Reading the interface of an antibody Fv on a VOC domain-containing protein

The target is a VOC domain-containing protein from Chloroflexota, and the sequence shown may be only one domain of it.

Target sequence: MQLKATHHVALRTPNFAAMEQFYTQTLGLPVTRRWDDVQIVFIDVGSTTIELIGRDDATAETKPTGGWDHIAFHVEDVDAAFQELVEKGVRIRSEPRNFKEVRIAFFYDPDGNVLELVEDPRKDA

Starting binder, an antibody Fv with a heavy chain (HC) and a light chain (LC): VH: QVQLQESGPGLVKPSETLSLTCTVSGGFSEDYYWSWIRQPPGKGLEWIGYINLLGSKQYNPSLRSRVTISVDTSKNQFSLKLSSVTAADTAVYYCARLPFYGGGGGDAFDIWGQGTMVTVSS VL: DIQMTQSPSSLSASVGDRVTITCQASQDIGYHLNWYQQKPGKAPKLLIYDAKKLQTGVPSRFSGSGSGTDFTFTISSLQPEDIATYYCQQTLYAPLTFGLGTKVDIK

Here is the predicted structure of the unmutated complex.
Amino acid sequence: MQLKATHHVALRTPNFAAMEQFYTQTLGLPVTRRWDDVQIVFIDVGSTTIELIGRDDATAETKPTGGWDHIAFHVEDVDAAFQELVEKGVRIRSEPRNFKEVRIAFFYDPDGNVLELVEDPRKDA
Amino acid sequence: QVQLQESGPGLVKPSETLSLTCTVSGGFSEDYYWSWIRQPPGKGLEWIGYINLLGSKQYNPSLRSRVTISVDTSKNQFSLKLSSVTAADTAVYYCARLPFYGGGGGDAFDIWGQGTMVTVSS
Amino acid sequence: DIQMTQSPSSLSASVGDRVTITCQASQDIGYHLNWYQQKPGKAPKLLIYDAKKLQTGVPSRFSGSGSGTDFTFTISSLQPEDIATYYCQQTLYAPLTFGLGTKVDIK
Repeated sequence: MQLKATHHVALRTPNFAAMEQFYTQTLGLPVTRRWDDVQIVFIDVGSTTIELIGRDDATAETKPTGGWDHIAFHVEDVDAAFQELVEKGVRIRSEPRNFKEVRIAFFYDPDGNVLELVEDPRKDA
Repeated sequence: QVQLQESGPGLVKPSETLSLTCTVSGGFSEDYYWSWIRQPPGKGLEWIGYINLLGSKQYNPSLRSRVTISVDTSKNQFSLKLSSVTAADTAVYYCARLPFYGGGGGDAFDIWGQGTMVTVSS
Repeated sequence: DIQMTQSPSSLSASVGDRVTITCQASQDIGYHLNWYQQKPGKAPKLLIYDAKKLQTGVPSRFSGSGSGTDFTFTISSLQPEDIATYYCQQTLYAPLTFGLGTKVDIK
């Protein structure tokens, strides 16, 4: 068995309009596919896509002690990107800091999922 | 039970710095934003800003140049400094707790202090 | 900034009446809308979160509805102890913003 690559990551939300606006307008990520009859939109994040799924019966859920922690987006300048998030009023988890070979910052989407910005010189080269 | 209590001077002279402290009984938690909100006499509520225990903070743009919010986890306290005050800063000042979406509830100010009146006057 | 337009600014009603207060956001905030009650000389008290969920200990005569930009707060049968000012508040993006309040009195 050969796993080739990440095909997509799916998020279920009772908050579809606010979540779509956040990823597509606040973060500026492009939509690659949309199925309005089932409230699904696919959002391009570079090496993979986010499948955003609207479900009215989904509520904001407590996160388990284990499981997925966050998704990280590569950016060329974490400090500049973080400042844009602050100016847009995005919920902030932690400010830019150096960690090992990278510079990182953390924030939240409208559902409280943890998101990260990563500046990695090895990927910029 | 978590309880919040504001403390600080009730009278501040114009151009000086307003300084308030909120003491949290029952301990700080990383699951919350710790916030300041004010209400001028007979008027509505204005959010000033918040801080989490990781030190990340946001301020209302209308006050940002004059506001500092800080946290002291060793004393279970967070504080507000508002510089260069005028009569327009006369208000009741509240501290309040705001959960973030890791906790399964909505993000609303669920616990408030009693409020402290601060008057800016000569 | 997300502006919250609350209506009416005040109202008077009789005990037992149905009271309705509206709140409109200047942009889509999903269900990220809260309602608070404030009695004179007291701190605000959370009644409704996530647009329609009752906070623990809040009487069932209070309810909320709506999503997106248009929200409604209802007291199904007004009681004497409900004399207060009511505020809506959006919590999706900073600055966190409140409506100007609705003062509810008894005739």

Residues are numbered sequentially along each chain shown, not by an antibody scheme. The site on the target combines two helical stretches, Ala17 to Thr26 and Leu85 to Lys88, with the loop from Gly89 to Glu95, the segment from Tyr108 to Gly112, and loop residues such as Asn15. It offers charge, exposed backbone and some greasy or aromatic surface. All structures and binding effects here are computed by a structure prediction model, not measured.

Each mutant is built on the best design so far, called the reference, and replaces it only if it is predicted to bind better. At first, the reference is the starting binder, which the model cannot place with confidence.

What is the expected binding outcome of HC Phe100Val, in the third heavy-chain loop, relative to the reference? Likely a large improvement, so Val100 is kept. With no reliable starting pose, there are no old contacts to compare. Val100 itself only grazes the target's Tyr108, so its contacts don't explain the size of the gain. A smaller side chain may simply suit this loop better.

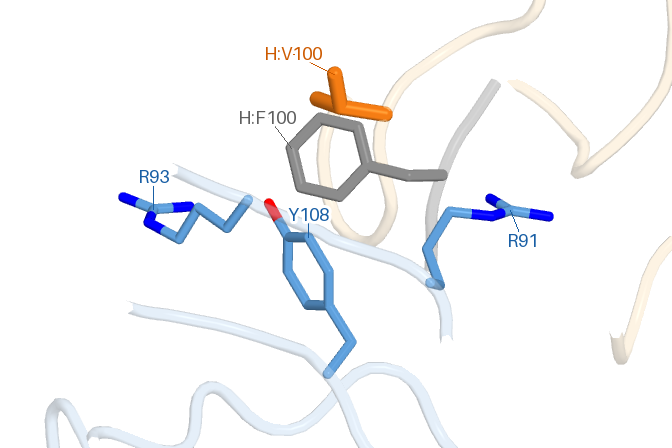
HC Phe100Val near the target's Arg91, Arg93 and Tyr108, with the old side chain in gray, the new one in orange and the target in blue. Here and below, any dashes link polar atoms that lie close in one sampled model; some don't hold up in repeat predictions, and the text doesn't count them.

What's the verdict on a mutant with four HC changes, Leu54Ser, Ser56Ala, Leu98Glu and Tyr101Phe? Favourable: binding is predicted to improve, and all four are kept. Residue 54 has no steady contact before or after, and Ala56 loses a hydrogen bond to the backbone of the target's Glu95. Leu98 only brushed Arg91, whereas Glu98 forms a salt bridge with it. Phe101 still packs against Arg91, Tyr108 and Gly112, and adds Pro110. Opposite charges at Arg91 may help, but the four changes can't be separated.

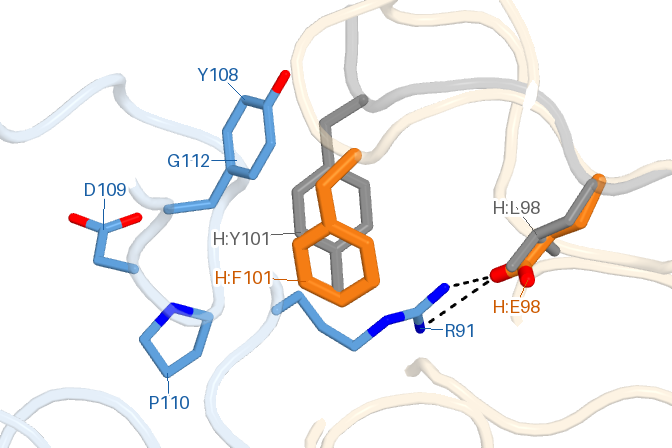
HC Leu98Glu and Tyr101Phe beside the target's Arg91, Tyr108, Asp109, Pro110 and Gly112.

What's the binding verdict on HC Tyr33Pro, in the first heavy-chain loop? Unfavourable: weaker binding is expected, and the reference stays. Tyr33 packs against the target's Arg91 and hydrogen-bonds to the backbone of Ile92, while Pro33 holds no steady contact. Proline has neither the aromatic ring nor the hydroxyl, which probably accounts for the loss.

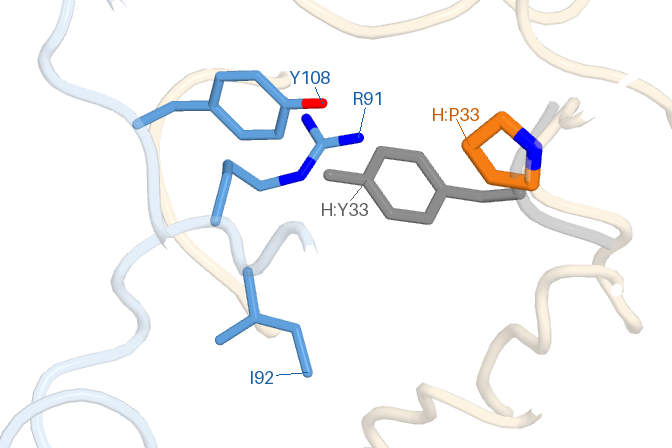
HC Tyr33Pro near the target's Arg91, Ile92 and Tyr108.

True or false: with LC Gly30Asn, in the first light-chain loop, the binder no longer binds as well as the reference? True; it is predicted to bind less well, and Gly30 stays. This happens even though Asn30 gains a hydrogen bond to the target's Asn15. Next door, LC Tyr31 loses its backbone hydrogen bond to Asn15 and its packing on Pro14. The new side chain may disturb its neighbour, so one gained bond need not be a net gain.

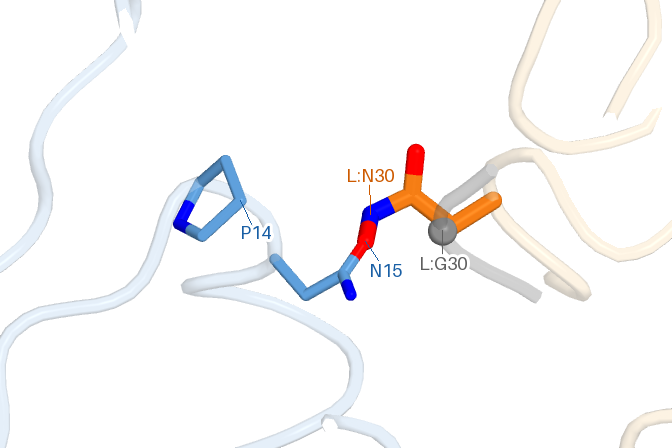
LC Gly30Asn beside the target's Pro14 and Asn15.

Would swapping the reference for a mutant with HC Tyr50Asp, Ala56Leu and Gly102Asp plus LC Tyr31Gly improve our hit? No, the prediction is a large setback, and none of the four is kept. Asp50 loses Tyr50's hydrogen bond to the target's Arg91, and Gly31 loses the packing on Pro14. Leu56 and Asp102 still pack against the target, but HC Asn52 gives up its hydrogen bond to the backbone of Arg93. Asp50 may be too short to replace tyrosine's contact, though the blame can't be divided.

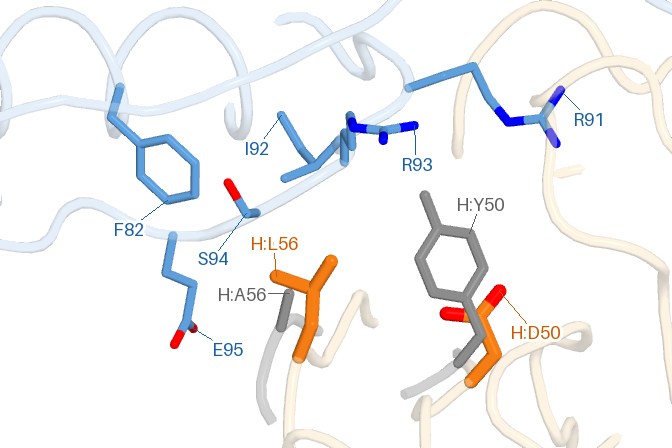
HC Tyr50Asp and Ala56Leu near the target's Phe82, Arg91, Ile92, Arg93, Ser94 and Glu95.

What is the expected outcome of HC Gly103Asn relative to the reference? Likely comparable, so the reference stays as it is. Gly103 has no steady contact, and Asn103 only skims the target's Thr62. A side chain that meets so little of the target has little to add.

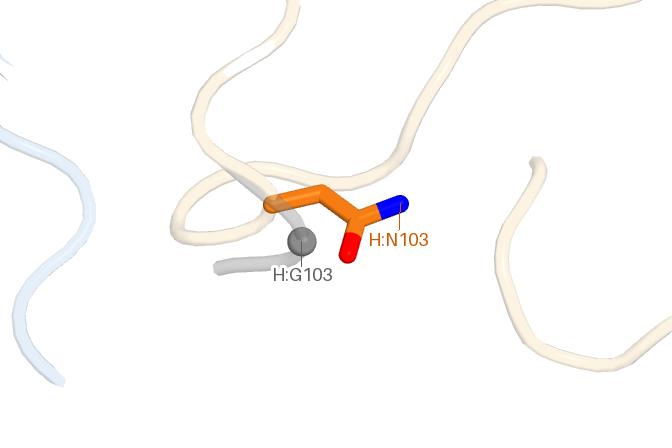
HC Gly103Asn, with no target residue close enough to be drawn.

What's the verdict on HC Glu98Ser combined with LC Tyr93Phe and Ala94Gly? Unfavourable, with weaker binding predicted, and the reference stays. Ser98 loses the salt bridge to the target's Arg91. Phe93 keeps its packing on Phe22, Gly89 and Val90, and Gly94 keeps its backbone hydrogen bond to Gly89 but not the packing. Losing a charge opposite Arg91 is a plausible cause, though not an isolated one.

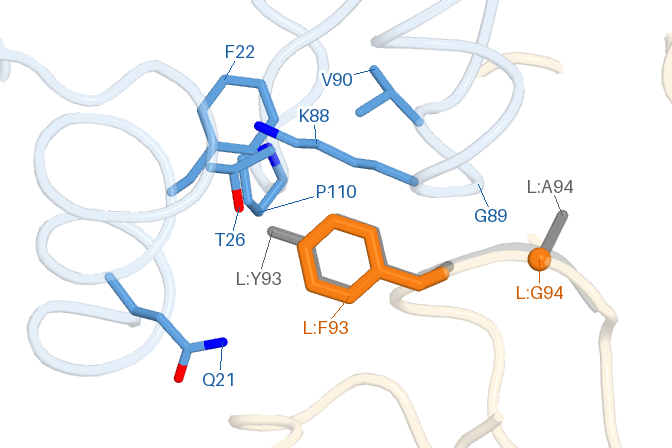
LC Tyr93Phe and Ala94Gly near the target's Gln21, Phe22, Thr26, Lys88, Gly89, Val90 and Pro110.

What's the binding verdict on LC Ala94Leu, in the third light-chain loop? Unfavourable: weaker binding is expected, so Ala94 stays. Leu94 keeps the backbone hydrogen bond and the packing on the target's Gly89, and even reaches Arg91. Yet HC Tyr50 loses its hydrogen bond to Arg91, and LC Leu96 no longer packs there. The bulkier side chain may be crowding its neighbours.

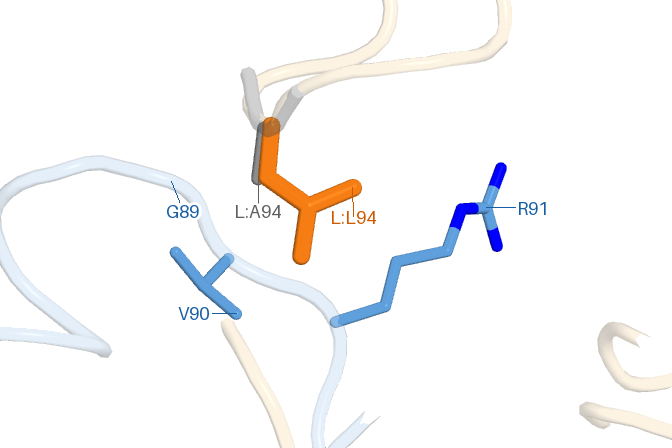
LC Ala94Leu beside the target's Gly89, Val90 and Arg91.

True or false: with HC Tyr50Leu, LC Tyr31Ser and LC Thr91Trp together, the binder no longer binds as well as the reference? False; it is predicted to bind better, and all three are kept. Leu50 gives up the hydrogen bond to the target's Arg91, and Trp91 gives up a backbone one. Ser31 keeps its backbone hydrogen bond to Asn15 and adds one from its side chain. HC Gln58 now hydrogen-bonds to the backbone of Val86. The small, polar serine may suit Asn15, but the gain belongs to the set.

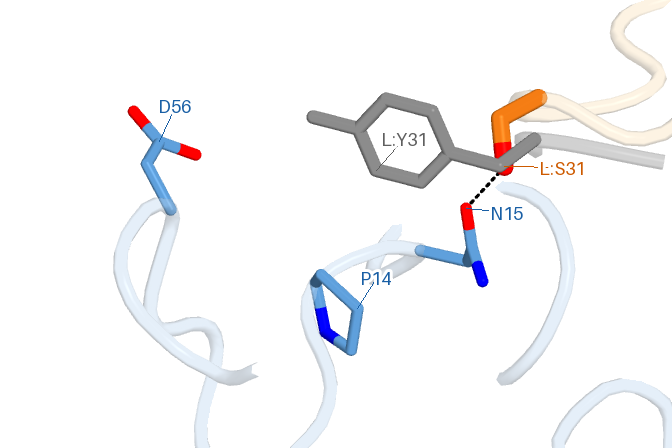
LC Tyr31Ser near the target's Pro14, Asn15 and Asp56.

Would swapping the reference for a mutant with HC Asp107Glu and LC Asp28Tyr, Gly30Glu and Lys53Arg improve our hit? No, a large setback is predicted, and the reference stays. Glu107 keeps the salt bridge to the target's Arg91 but not the packing. Tyr28 packs on Ala17 and Glu30 on Asn15, while Arg53 loses a faint touch on Ala60. Elsewhere, LC Tyr93 loses its hydrogen bond to Gln21. The contacts don't show which change costs most.

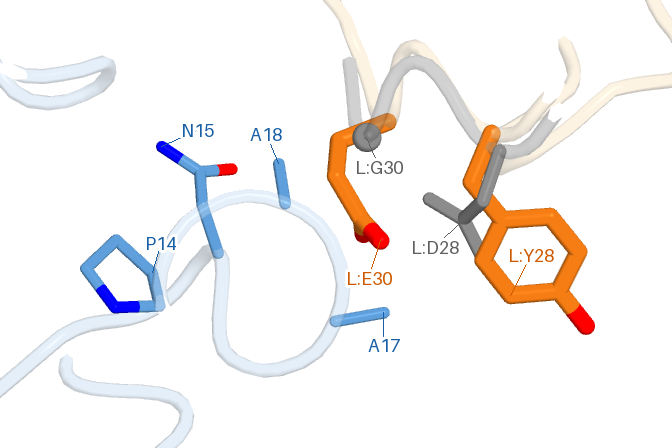
LC Asp28Tyr and Gly30Glu near the target's Pro14, Asn15, Ala17 and Ala18.

What is the expected outcome of HC Phe101Val and Gly103Asn with LC His32Asp and Leu92Ile, relative to the reference? Likely much impaired, so nothing is carried forward. Phe101 packs against the target's Arg91, Tyr108, Pro110, Asp111 and Gly112, but Val101 reaches only Tyr108 and Gly112. Asp32 loses a hydrogen bond to the backbone of Pro110, and Ile92 loses its packing on Ala18. Valine's smaller surface may be part of the cause.

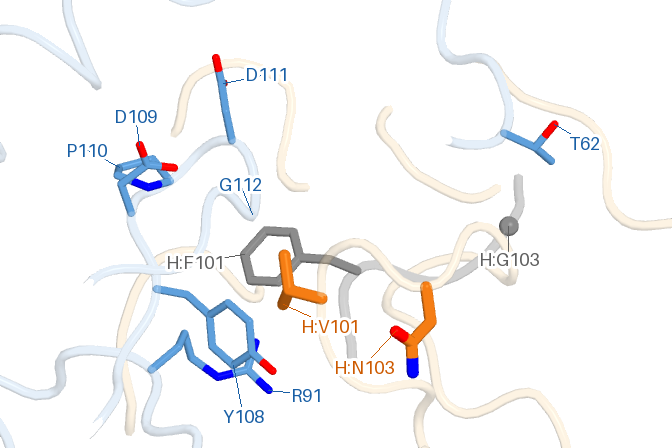
HC Phe101Val and Gly103Asn near the target's Thr62, Arg91, Tyr108, Asp109, Pro110, Asp111 and Gly112.

What's the verdict on HC Asn52Trp, Phe101Tyr and Asp107Tyr with LC Ala94Tyr? Unfavourable, with much weaker binding predicted, and the reference stays. Trp52 swaps a hydrogen bond to the backbone of the target's Arg93 for packing on that residue. Tyr94 gains contacts with Arg91, but Tyr101 and Tyr107 hold nothing steadily, and the salt bridge from Asp107 is gone. Tyr101 did make contact in an earlier reference, so its loss here may reflect the whole set.

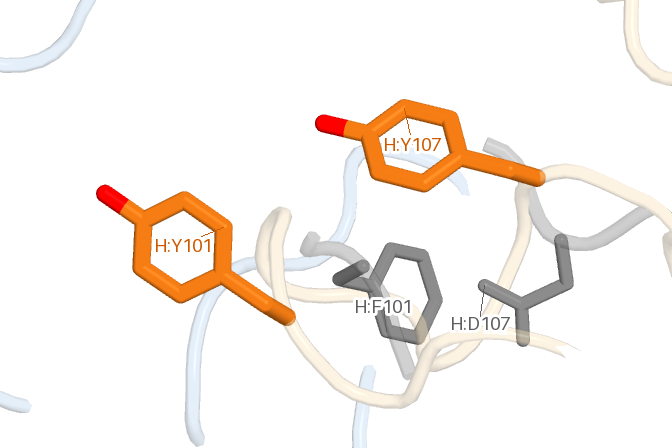
HC Phe101Tyr and Asp107Tyr, with the old binder laid onto the new pose and no target residue close enough to be drawn.

What's the binding verdict on HC Val100Tyr and Phe101Ile with LC Asp28Ser? Unfavourable: much weaker binding is expected, and the reference stays. Tyr100 packs on the target's Tyr108 just as Val100 does, and Ser28 still touches Ala17 lightly. Ile101, however, only grazes Gly112. Isoleucine is greasy but lacks an aromatic ring, which may matter here.

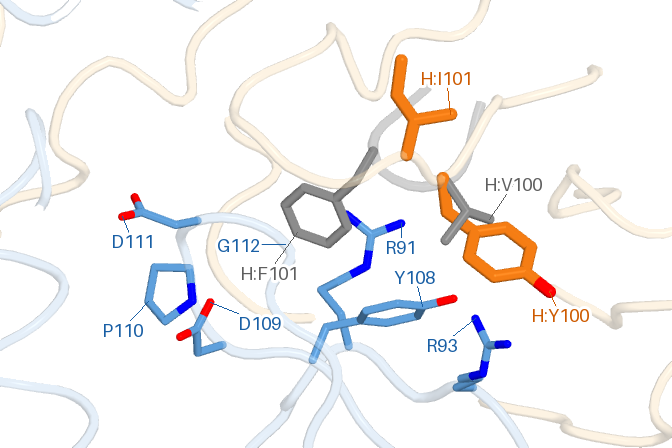
HC Val100Tyr and Phe101Ile near the target's Arg91, Arg93, Tyr108, Asp109, Pro110, Asp111 and Gly112.

True or false: with LC Leu92Ser, in the third light-chain loop, the binder no longer binds as well as the reference? True; it is predicted to bind less well, so Leu92 stays. Leu92 packs against the target's Ala18 and Pro110, while Ser92 has only fleeting contact with Gly89 and Arg91. A small polar side chain probably can't replace leucine's greasy surface.

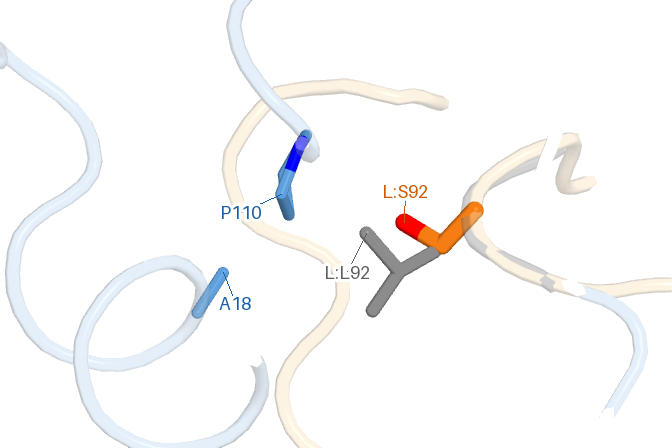
LC Leu92Ser beside the target's Ala18 and Pro110.

Would swapping the reference for a mutant with HC Phe101Trp and LC Ser31Ile and Leu92Arg improve our hit? No, a large setback is predicted, and the reference stays. The model no longer places these three residues with confidence, so there are no new contacts to read. Trp101 is larger than phenylalanine and Arg92 brings charge to a greasy spot, but neither can be blamed alone.

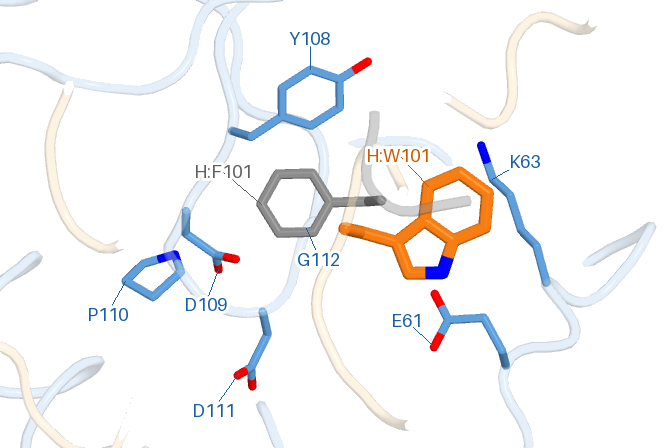
HC Phe101Trp near the target's Glu61, Lys63, Tyr108, Asp109, Pro110, Asp111 and Gly112.

The overall best is therefore the mutant that brought in HC Leu50, LC Ser31 and LC Trp91, on top of HC Val100, Ser54, Ala56, Glu98 and Phe101. It is predicted to bind far better than the start, with moderate confidence in its interface.

Final binder, HC and LC: VH: QVQLQESGPGLVKPSETLSLTCTVSGGFSEDYYWSWIRQPPGKGLEWIGLINLSGAKQYNPSLRSRVTISVDTSKNQFSLKLSSVTAADTAVYYCAREPVFGGGGGDAFDIWGQGTMVTVSS VL: DIQMTQSPSSLSASVGDRVTITCQASQDIGSHLNWYQQKPGKAPKLLIYDAKKLQTGVPSRFSGSGSGTDFTFTISSLQPEDIATYYCQQWLYAPLTFGLGTKVDIK

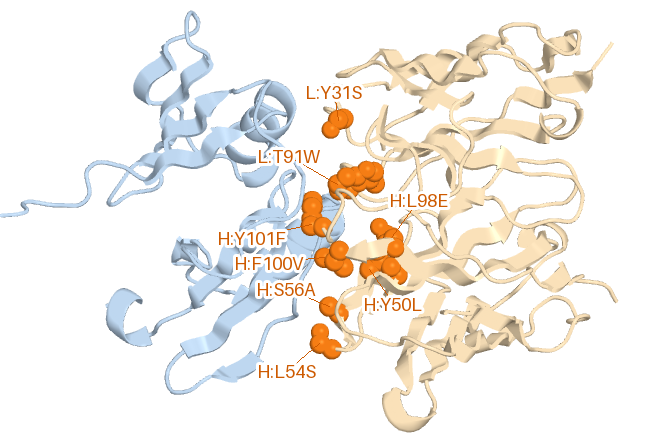
The whole final complex, with the target in pale blue, the binder in pale orange and the side chains that differ from the start as orange spheres.

So what does this target want from a binder? The predictions favour acidic side chains facing Arg91, at HC 98 and 107. Both pair with it in the final model, though neither was tested alone. They favour phenylalanine at HC 101, against Tyr108, Pro110 and their neighbours: valine, tyrosine, isoleucine and tryptophan all came in much weaker mutants, always with other changes.

The clearest lessons come from single changes. Keep tyrosine at HC 33 for Arg91 and Ile92, leucine at LC 92 for Ala18 and Pro110, and small alanine at LC 94 beside Gly89. Keep glycine at LC 30, where even a new hydrogen bond didn't pay. Valine at HC 100 is preferred to the original phenylalanine, while HC 103 seems to tolerate change.

Serine at LC 31 suits Asn15 in the final model, and HC Asn52 and Gln58 and LC His32 hydrogen-bond to exposed target backbone, but these roles are less firmly tested. What the predictions advise against is proline at HC 33, a polar side chain at LC 92, extra bulk at LC 94, and giving up the acids that face Arg91.